The target is the UPF0122 protein DWB64_02470, from Eubacteriales: MIEKKLELTLLFDFYGELLTEKQEEVMSLYLIDDYGFVEIGENLSISRQAVYDKIKKSTKMLYDYEDRLGLVKRYNERQLKLMNVVSKLESLRAYQETDGLNDIIEEVQAILSL

The starting binder is an antibody Fv: VH: QVQLVQSGAEVKKPGSSVKVSCKASGGTIVDFDVSWVRQAPGQGLEWMGWINSFAERTNYAQKFQGRVIITADESSNTAYMELNSLKSEDTAVYYCAKGKENYDILVIYFPQGALDIWGQGTMVTVSS VL: DIVLTQTPLSLPVSLGDQASISCRSSQSENEILQHYLLHWYLQKPGQSPKLLIYKASNRASGVPDRFSGSGSGTDFTLKISRVEAEDLGVYFCSQGNGEPTLTFGAGTKLELK

Modelled complex:
């Protein structure tokens, strides 16, 4: 299931260390190395069904952590608010270009890159 | 190509329940989100709720909280919507719809993308 | 909750006309997110809705290029450059929010004069 990999990768970046070592290994192969279920099974000497079950269980755990801690939601909200600030500053700069505005835009963009 | 085929029309009495099925083909139900949307005669579209069956997560519109139960069965590749305590104003066509894949990093947390594949609709009539 | 206000509610046209349909969101706090979550559907008489435009401006598969979407902030527009008979029906915008929920506009009926 490729469509959800970006969301799961973000959850895994925040919470992957809370998984068991085996779950973390399977999820890393799936999300970071982009292996299919069959390839993961061959790498770990487990069946495709066992890989599917581990990924499903790990996915549920990652969502449960996010439900309780909200770190991804908070990160996304911050990023979106800062991008909106940059957009508004760029609109203002179109009317009055000053070094002060350029410095502010750069500083906010640096924060977005963290 | 994913296709969604819904169960047939139903006539119900007030106070009863209805369970509408939505069978996927050309794809696997755990690979995408399913939304349920209804449309009363001559009216607009009303989102009822959503399921991600792989992660076993659901969410319901506030209006339907406590009356709607959305489930899925991976083995039959079918999603279900059950609406309880039916009233005459629940008379509507009920649609299931597949969520479009979302690859944008900015909106990853918000899984309802556009609804790109729709079932044919199920007419539910509630009359005494 | 988000309220999507569509205008007009009814749009009588002649074939070949240009048509323009507006959708305005009540939520203004994150204009970038609103752009990514705004979608358009066409429901022809007796049919299920069909996706036309997703993420404000992207045409869905098989949608002719006479359809275009645009907008920013809270104001979004669907344009049809040259209305054809198969374009008649009801147009809905939809928008998600910061929760896994979805809202539809009331619809705009595109119909012949």
């Amino acid at each position: 299931m490729i469509e959800k990999k970006l969301e799961l990768t973000l959850l895994f970046d925040f919470y992957g260390e809370l998984l068991t070592e085996k779950q973390e290994e399977v999820m890393s192969l799936y999300l970071i190395d982009d292996y299919g279920f069959v390839e993961i099974g061959e790498n770990l000497s487990i069946s495709r069904q066992a890989v599917y079950d581990k990924i499903k269980k790990s996915t549920k755990m990652l969502y449960d952590y996010e439900d309780r801690l909200g770190l991804v939601k908070r990160y996304n909200e911050r990023q979106l608010k800062l991008m909106n600030v940059v957009s508004k500053l760029e609109s203002l700069r179109a009317y009055q270009e000053t070094d002060g505005l350029n410095d502010i835009i750069e500083e906010v963009q640096a924060i977005l890159s963290l | 190509q994913v296709q969604l085929v819904q169960s047939g029309a139903e006539v119900k009495k007030p106070g009863s329940s209805v369970k509408v099925s939505c069978k996927a083909s050309g794809g696997t139900i755990v690979d995408f989100d399913v939304s349920w949307v209804r449309q009363a005669p001559g009216q607009g579209l009303e989102w009822m709720g959503w399921i991600n069956s792989f992660a076993e997560r659901t969410n319901y519109a506030q209006k339907f909280q406590g009356r709607v139960i959305i489930t899925a069965d991976e083995s039959s590749n079918t999603a279900y919507m059950e609406l309880n305590s039916l009233k005459s104003e629940d008379t509507a066509v009920y649609y299931c719809a597949k969520g479009k894949e979302n690859y944008d990093i900015l909106v990853i947390y918000f899984p309802q993308g556009a609804l790109d594949i729709w079932g044919q609709g199920t007419m539910v009539t509630v009359s005494s | 909750d988000i309220v999507l206000t569509q205008t007009p509610l009814s749009l009588p046209v002649s074939l070949g006309d240009q048509a323009s349909i507006s959708c305005r969101s009540s939520q203004s706090e994150n204009e970038i997110l609103q752009h990514y979550l705004l979608h358009w559907y066409l429901q022809k008489p007796g049919q299920s809705p069909k996706l036309l435009i997703y993420k404000a401006s992207n045409r869905a598969s098989g949608v002719p290029d006479r359809f275009s979407g645009s907008g920013s902030g809270t104001d979004f527009t669907l344009k049809i450059s040259r209305v054809e008979a198969e374009d008649l029906g009801v147009y809905f915008c939809s928008q998600g929010n910061g929760e896994p929920t979805l809202t539809f506009g009331a619809g705009t009926k595109l119909e012949l004069k």

The site takes in the target's N-terminal loop, M1 to K4, and helical surfaces around L6 to L10, Y52 to D67 and K73 to N84. Binder residues carry VH or VL and are numbered sequentially along each chain; residues without a chain label are the target's. Every structure and change in binding here is a computer model's estimate, not a measurement. Each variant is built from the incumbent, the best design so far.

## Variant 1: VH 54 and 56

In CDR-H2, VH F54 lies against M1, Y52, I55, K56 and T59, while VH E56 forms salt bridges with K56 and K60. What happens when VH takes F to V at position 54 and E to G at position 56?

Prediction: The variant underperforms badly in silico, and the model cannot place it reliably. Losing the ring, the charge pairs or both could be responsible.

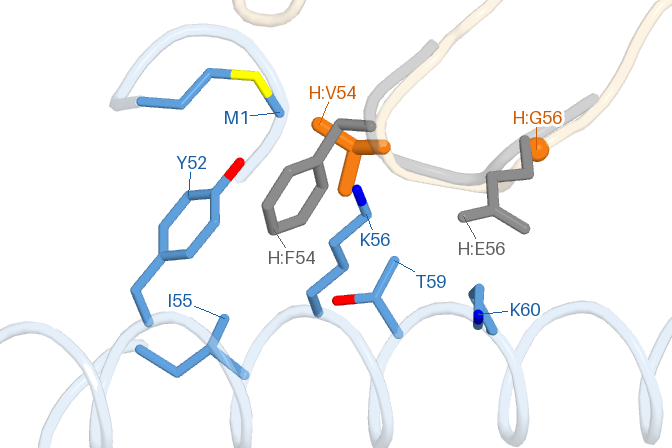
VH F to V at 54 and E to G at 56 are laid onto the earlier pose near Y52, K56 and K60, with old side chains gray, new ones orange and target residues blue. Only one of the repeated predictions is pictured each time, with dashes for its possible hydrogen bonds; a bond that most other predictions lack is treated as absent in the text.

## Variant 2: VH 54 and 55

Next to the VH F54 ring, VH A55 touches Y63. How does VH fare with F to V at position 54 and A to Q at position 55?

Prediction: Again it falls far below the starting design in silico, without a dependable pose. Valine is common to both variants, which casts suspicion on it, though glutamine may also crowd Y63.

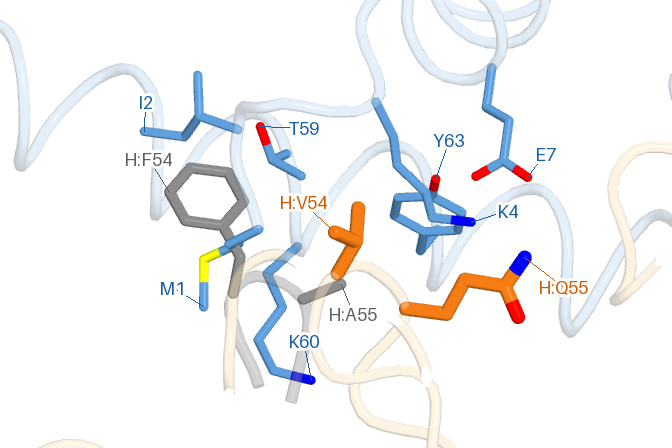
VH F to V at 54 and A to Q at 55 appear with M1, T59 and Y63.

## Variant 3: VH 54 and VL 33

VH F54 spans M1 and the Y52 to T59 patch, and VL L33 in CDR-L1 meets L80. What follows from F to W at VH position 54 with L to P at VL position 33?

Prediction: This pair underperforms in silico. Tryptophan keeps the helical patch but loses M1, and VH E74 stops resting against Y52. Proline still meets L80, but VL I32 leaves M83, while VH Y109 gains V72. Either the larger ring or the stiffer loop may disturb the fit.

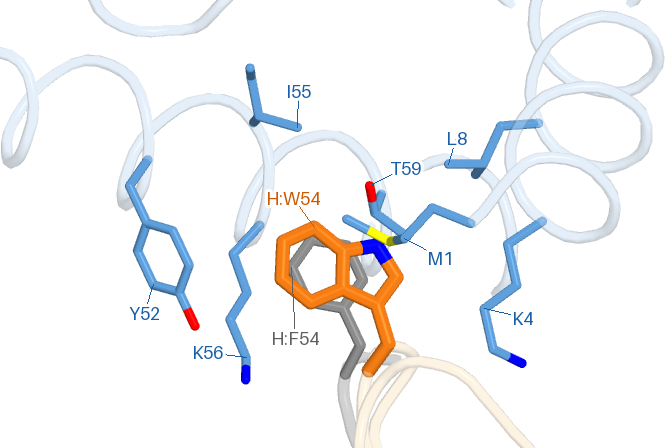
VH F to W at 54 is shown among M1, Y52, I55, K56 and T59.

## Variant 4: VH 108 and 109

In CDR-H3, VH I108 contacts L6 and E7, and VH Y109 contacts E66. What do I to F at position 108 and Y to S at position 109 do?

Prediction: The variant roughly ties in silico, so the starting design stays. Phenylalanine reaches E7, L11 and V72, while serine makes no lasting contact. The substitutions may offset each other, or both positions may be tolerant.

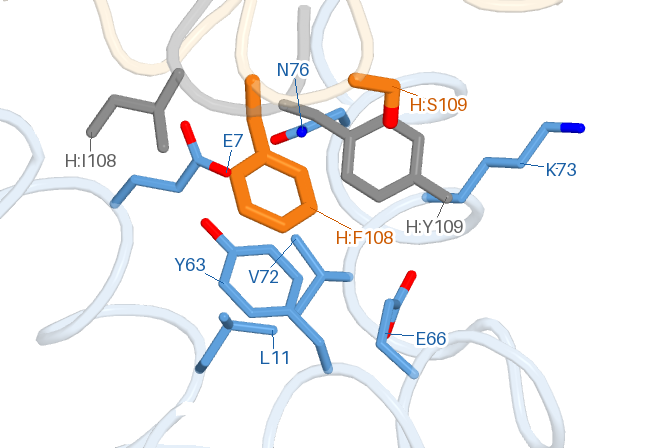
VH I to F at 108 and Y to S at 109 appear with E7, L11, E66 and V72.

## Variant 5: VH 54

The patch under VH F54 includes both nonpolar I55 and positively charged K56. What is the effect of F to E at position 54 alone?

Prediction: It underperforms by a wide margin in silico, and no trustworthy pose emerges. Here position 54 is isolated. The patch probably needs a broad nonpolar partner, and a nearby lysine seems not to repay the cost of stripping water from a carboxylate.

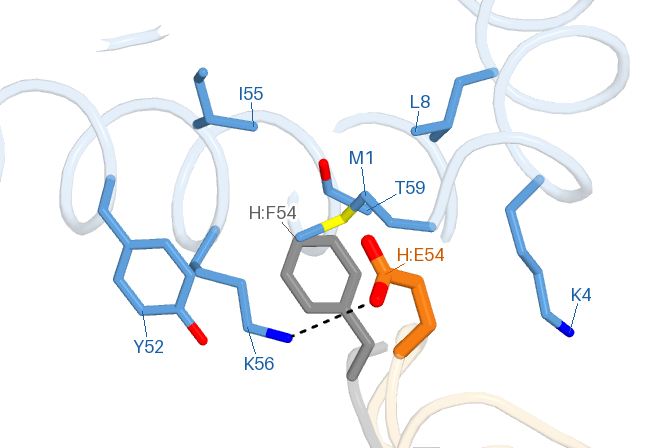
VH F to E at 54 is shown with M1, Y52, I55, K56 and T59.

## Variant 6: VH 31 and 110

VH D31 in CDR-H1 rests on M1, and VH F110 in CDR-H3 grazes L80. How do D to S at position 31 and F to Y at position 110 compare?

Prediction: The variant outperforms the start in silico and becomes the incumbent. VH S31 forms a backbone-to-backbone hydrogen bond with E3, while VH Y110 has no persistent partner. VH K98 gains a salt bridge with E3 and VH F54 reaches I2, although VH Y103 leaves E3. Removing a negative charge plausibly lets E3 settle closer, but neither substitution is tested alone.

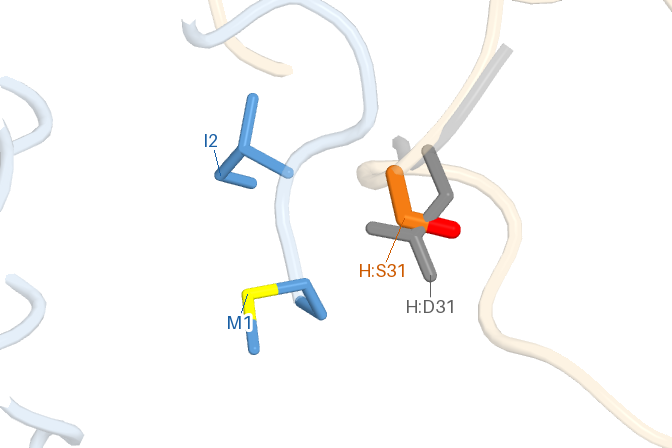
VH D to S at 31 appears beside M1 and I2.

## Variant 7: VH 57 and 106

VH R57 lies on Y63 and pairs with D67. VH L106 touches M83 and makes a backbone hydrogen bond to N76. What comes of R to Y at position 57 with L to Y at position 106?

Prediction: In silico it severely underperforms the incumbent, and its placement is uncertain. Tyrosine cannot replace arginine's salt bridge and may be too bulky at VH 106; either could explain the drop.

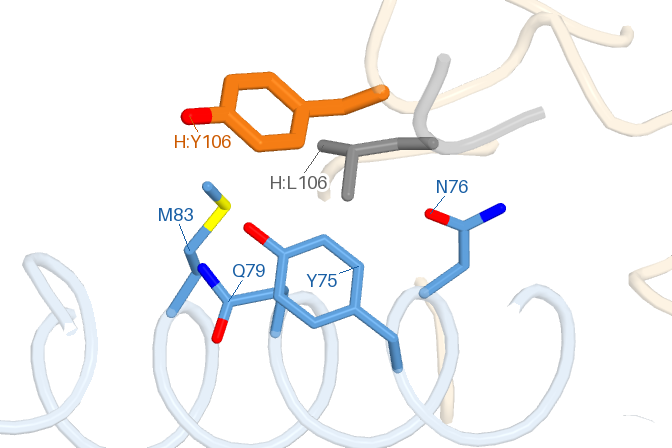
VH L to Y at 106 is shown with Y75, N76, Q79 and M83.

## Variant 8: VH 98 and 101

VH K98 forms a salt bridge with E3, while VH E101 presses a like charge against that same residue. What about K to M at position 98 with E to R at position 101?

Prediction: The combination underperforms in silico. Arginine finds a salt bridge with E7 and VH V30 gains a backbone hydrogen bond to K4, but methionine has no stable contact. The VH S31 bond to E3 and the VH F54 contact with I2 also disappear. Loosening the hold on I2 and E3 likely outweighs the gains.

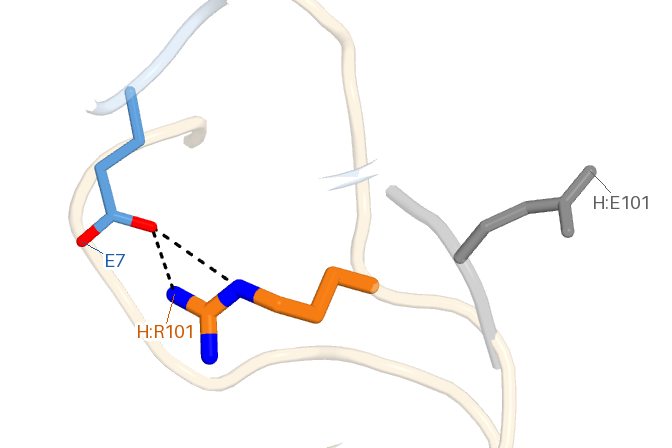
VH E to R at 101 appears near E7, with the old binder laid onto the new pose.

## Variant 9: VH 104 and VL 32

VH D104 only brushes L6, whereas VL I32 sits against M83 and N84. Where do D to A at VH position 104 and I to P at VL position 32 lead?

Prediction: The incumbent outperforms this variant in silico. Alanine holds no regular contact, and proline meets L80 instead of M83 and N84. Proline may reshape CDR-L1 unfavorably, though alanine's share is unknown.

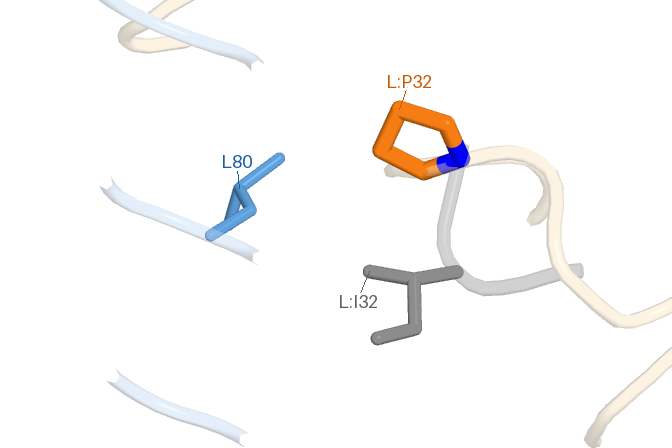
VL I to P at 32 appears near L80, with the old binder laid onto the new pose.

## Variant 10: VH 99

VH G99 in CDR-H3 makes only glancing contact with E3. What does G to E at position 99 bring?

Prediction: It outperforms the incumbent in silico and is carried forward. Glutamate also merely skims E3, so the contacts do not explain the gain.

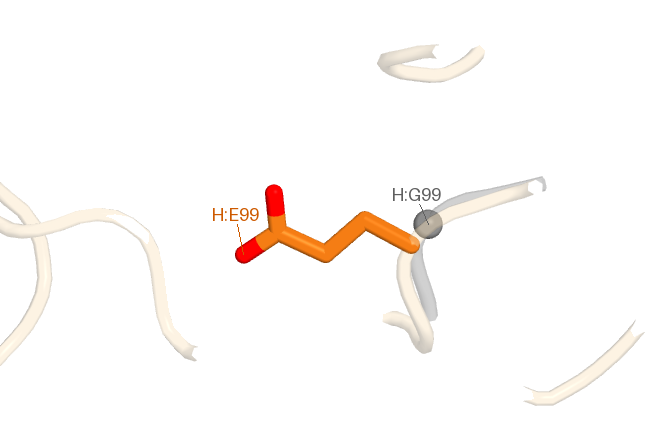
VH G to E at 99 is shown with no target residue close enough to draw.

## Variant 11: VH 52 and 101

VH N52 in CDR-H2 scarcely reaches K4 and Y63, and VH E101 still lies against E3. How does the design respond to N to F at position 52 and E to P at position 101?

Prediction: The pair outperforms in silico, and both substitutions join the incumbent. Phenylalanine nestles against I2, K4 and Y63, and proline keeps the E3 contact. VH F32 now touches E3 and VH I105 touches L6, while VH E56 loses its bridge to K56. Fuller packing and reduced repulsion probably contribute, in unknown proportions.

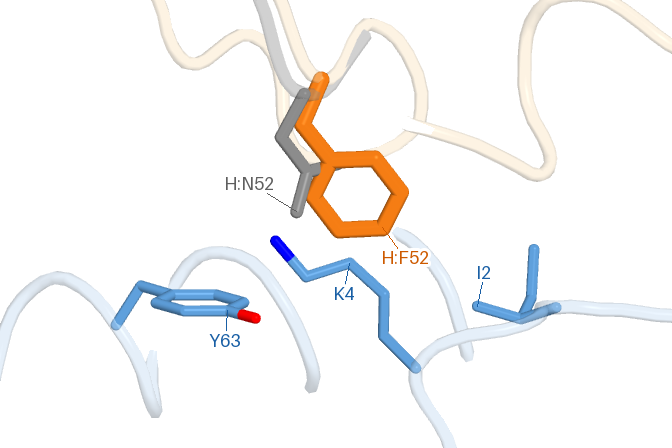
VH N to F at 52 appears with I2, K4 and Y63.

## Variant 12: VH 104 and VL 34

Neither VH D104 nor VL Q34 consistently touches the target in this incumbent. What results from D to Y at VH position 104 and Q to N at VL position 34?

Prediction: Performance is about level in silico, and neither is kept. Tyrosine meets L6, while asparagine remains unengaged. VH V107 gains M83 and VH I108 gains N76 and Q79, but VH I105 leaves L6 and VH L106 leaves Q79 and L80. CDR-H3 appears to trade contacts without net benefit.

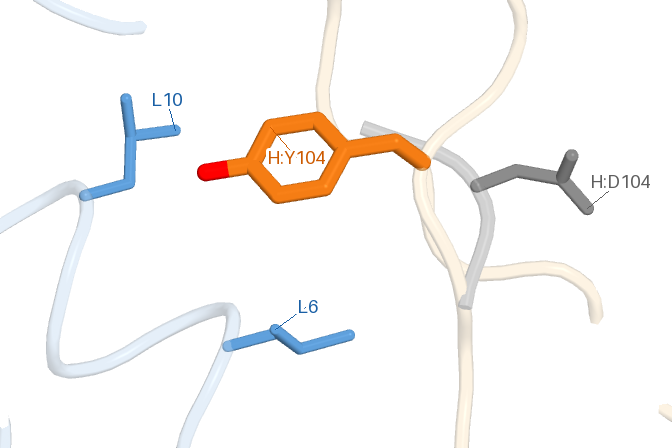
VH D to Y at 104 is shown with L6 and L10.

## Variant 13: VH 33 and 110

VH D33 lies against K4 in a salt bridge, and VH Y110 just grazes E77. What happens with D to V at position 33 and Y to F at position 110?

Prediction: The variant roughly matches the incumbent in silico and does not replace it. Valine hardly reaches K4, and phenylalanine has no lasting contact. Unless the effects cancel, both the salt bridge and the tyrosine hydroxyl seem dispensable.

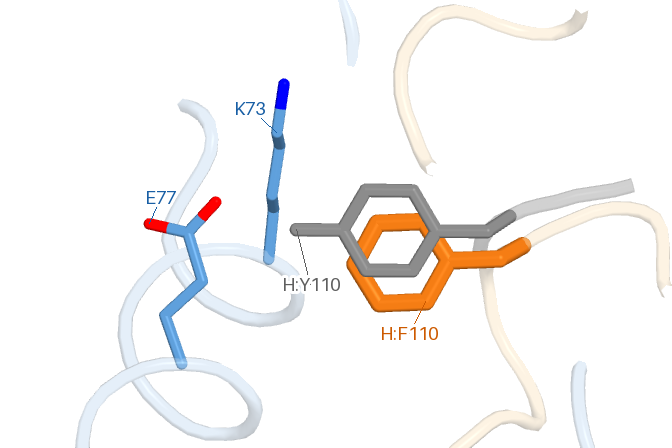
VH Y to F at 110 appears with K73 and E77.

## Variant 14: VH 101 and VL 33

VH P101 rests on E3, and VL L33 now only brushes L80. How do P to W at VH position 101 and L to E at VL position 33 fare?

Prediction: Together they underperform in silico. Tryptophan contacts K4 and E7, glutamate lies on L80, and VH Y103 gains L6. However, VH S31 loses its hydrogen bond to E3, VH F32 leaves E3, and VH F52 leaves I2. The large ring may displace the target's N-terminal loop, and a charge may sit poorly against leucine.

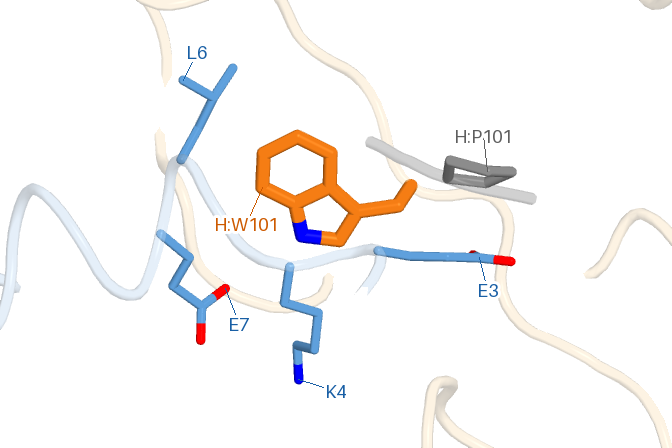
VH P to W at 101 is shown with E3, K4, L6 and E7.

## What the predictions favor

The best design is variant 11, which far outperforms the start in silico: VH: QVQLVQSGAEVKKPGSSVKVSCKASGGTIVSFDVSWVRQAPGQGLEWMGWIFSFAERTNYAQKFQGRVIITADESSNTAYMELNSLKSEDTAVYYCAKEKPNYDILVIYYPQGALDIWGQGTMVTVSS VL: DIVLTQTPLSLPVSLGDQASISCRSSQSENEILQHYLLHWYLQKPGQSPKLLIYKASNRASGVPDRFSGSGSGTDFTLKISRVEAEDLGVYFCSQGNGEPTLTFGAGTKLELK

Its substitutions are all in VH: D to S at position 31, N to F at 52, G to E at 99, E to P at 101 and F to Y at 110.

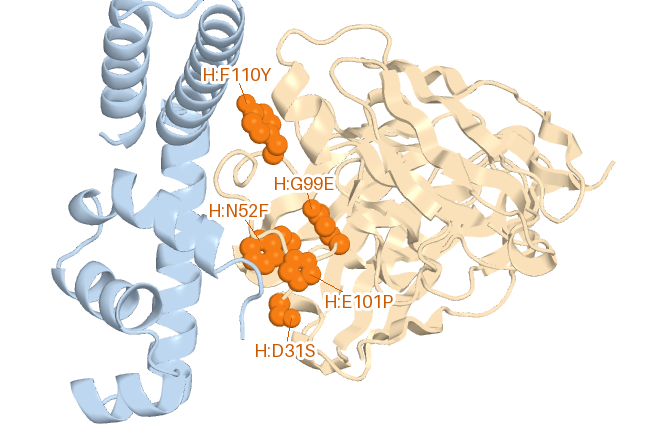
The final complex shows the target in pale blue and the binder in pale orange, with side chains that differ from the start as orange spheres.

The predictions favor phenylalanine at VH 54, covering I2 and the Y52 to T59 patch. They also favor a close hold on the target's N-terminal loop: an aromatic ring at VH 52, compact neutral residues at VH 31 and 101, and lysine at VH 98 opposite E3. Those preferences around the loop are inferred from paired substitutions. Glutamate at VH 99 helps predicted binding by itself, for no evident contact reason.

Elsewhere, the best design pairs VH E56 with K60, VH R57 with D67 and VL E99 with K73. Aliphatic side chains cover the helices, with VH I105 and I108 on L6 and L10, and VH L106 and VL I32 around L80.

The clearest thing to avoid is an acidic or small residue at VH 54. Paired results also caution against tryptophan there, arginine or tryptophan at VH 101, tyrosines at VH 57 and 106, proline at VL 32 or 33, and glutamate at VL 33. VH 33, 108, 109 and 110 appear more forgiving in the combinations modelled.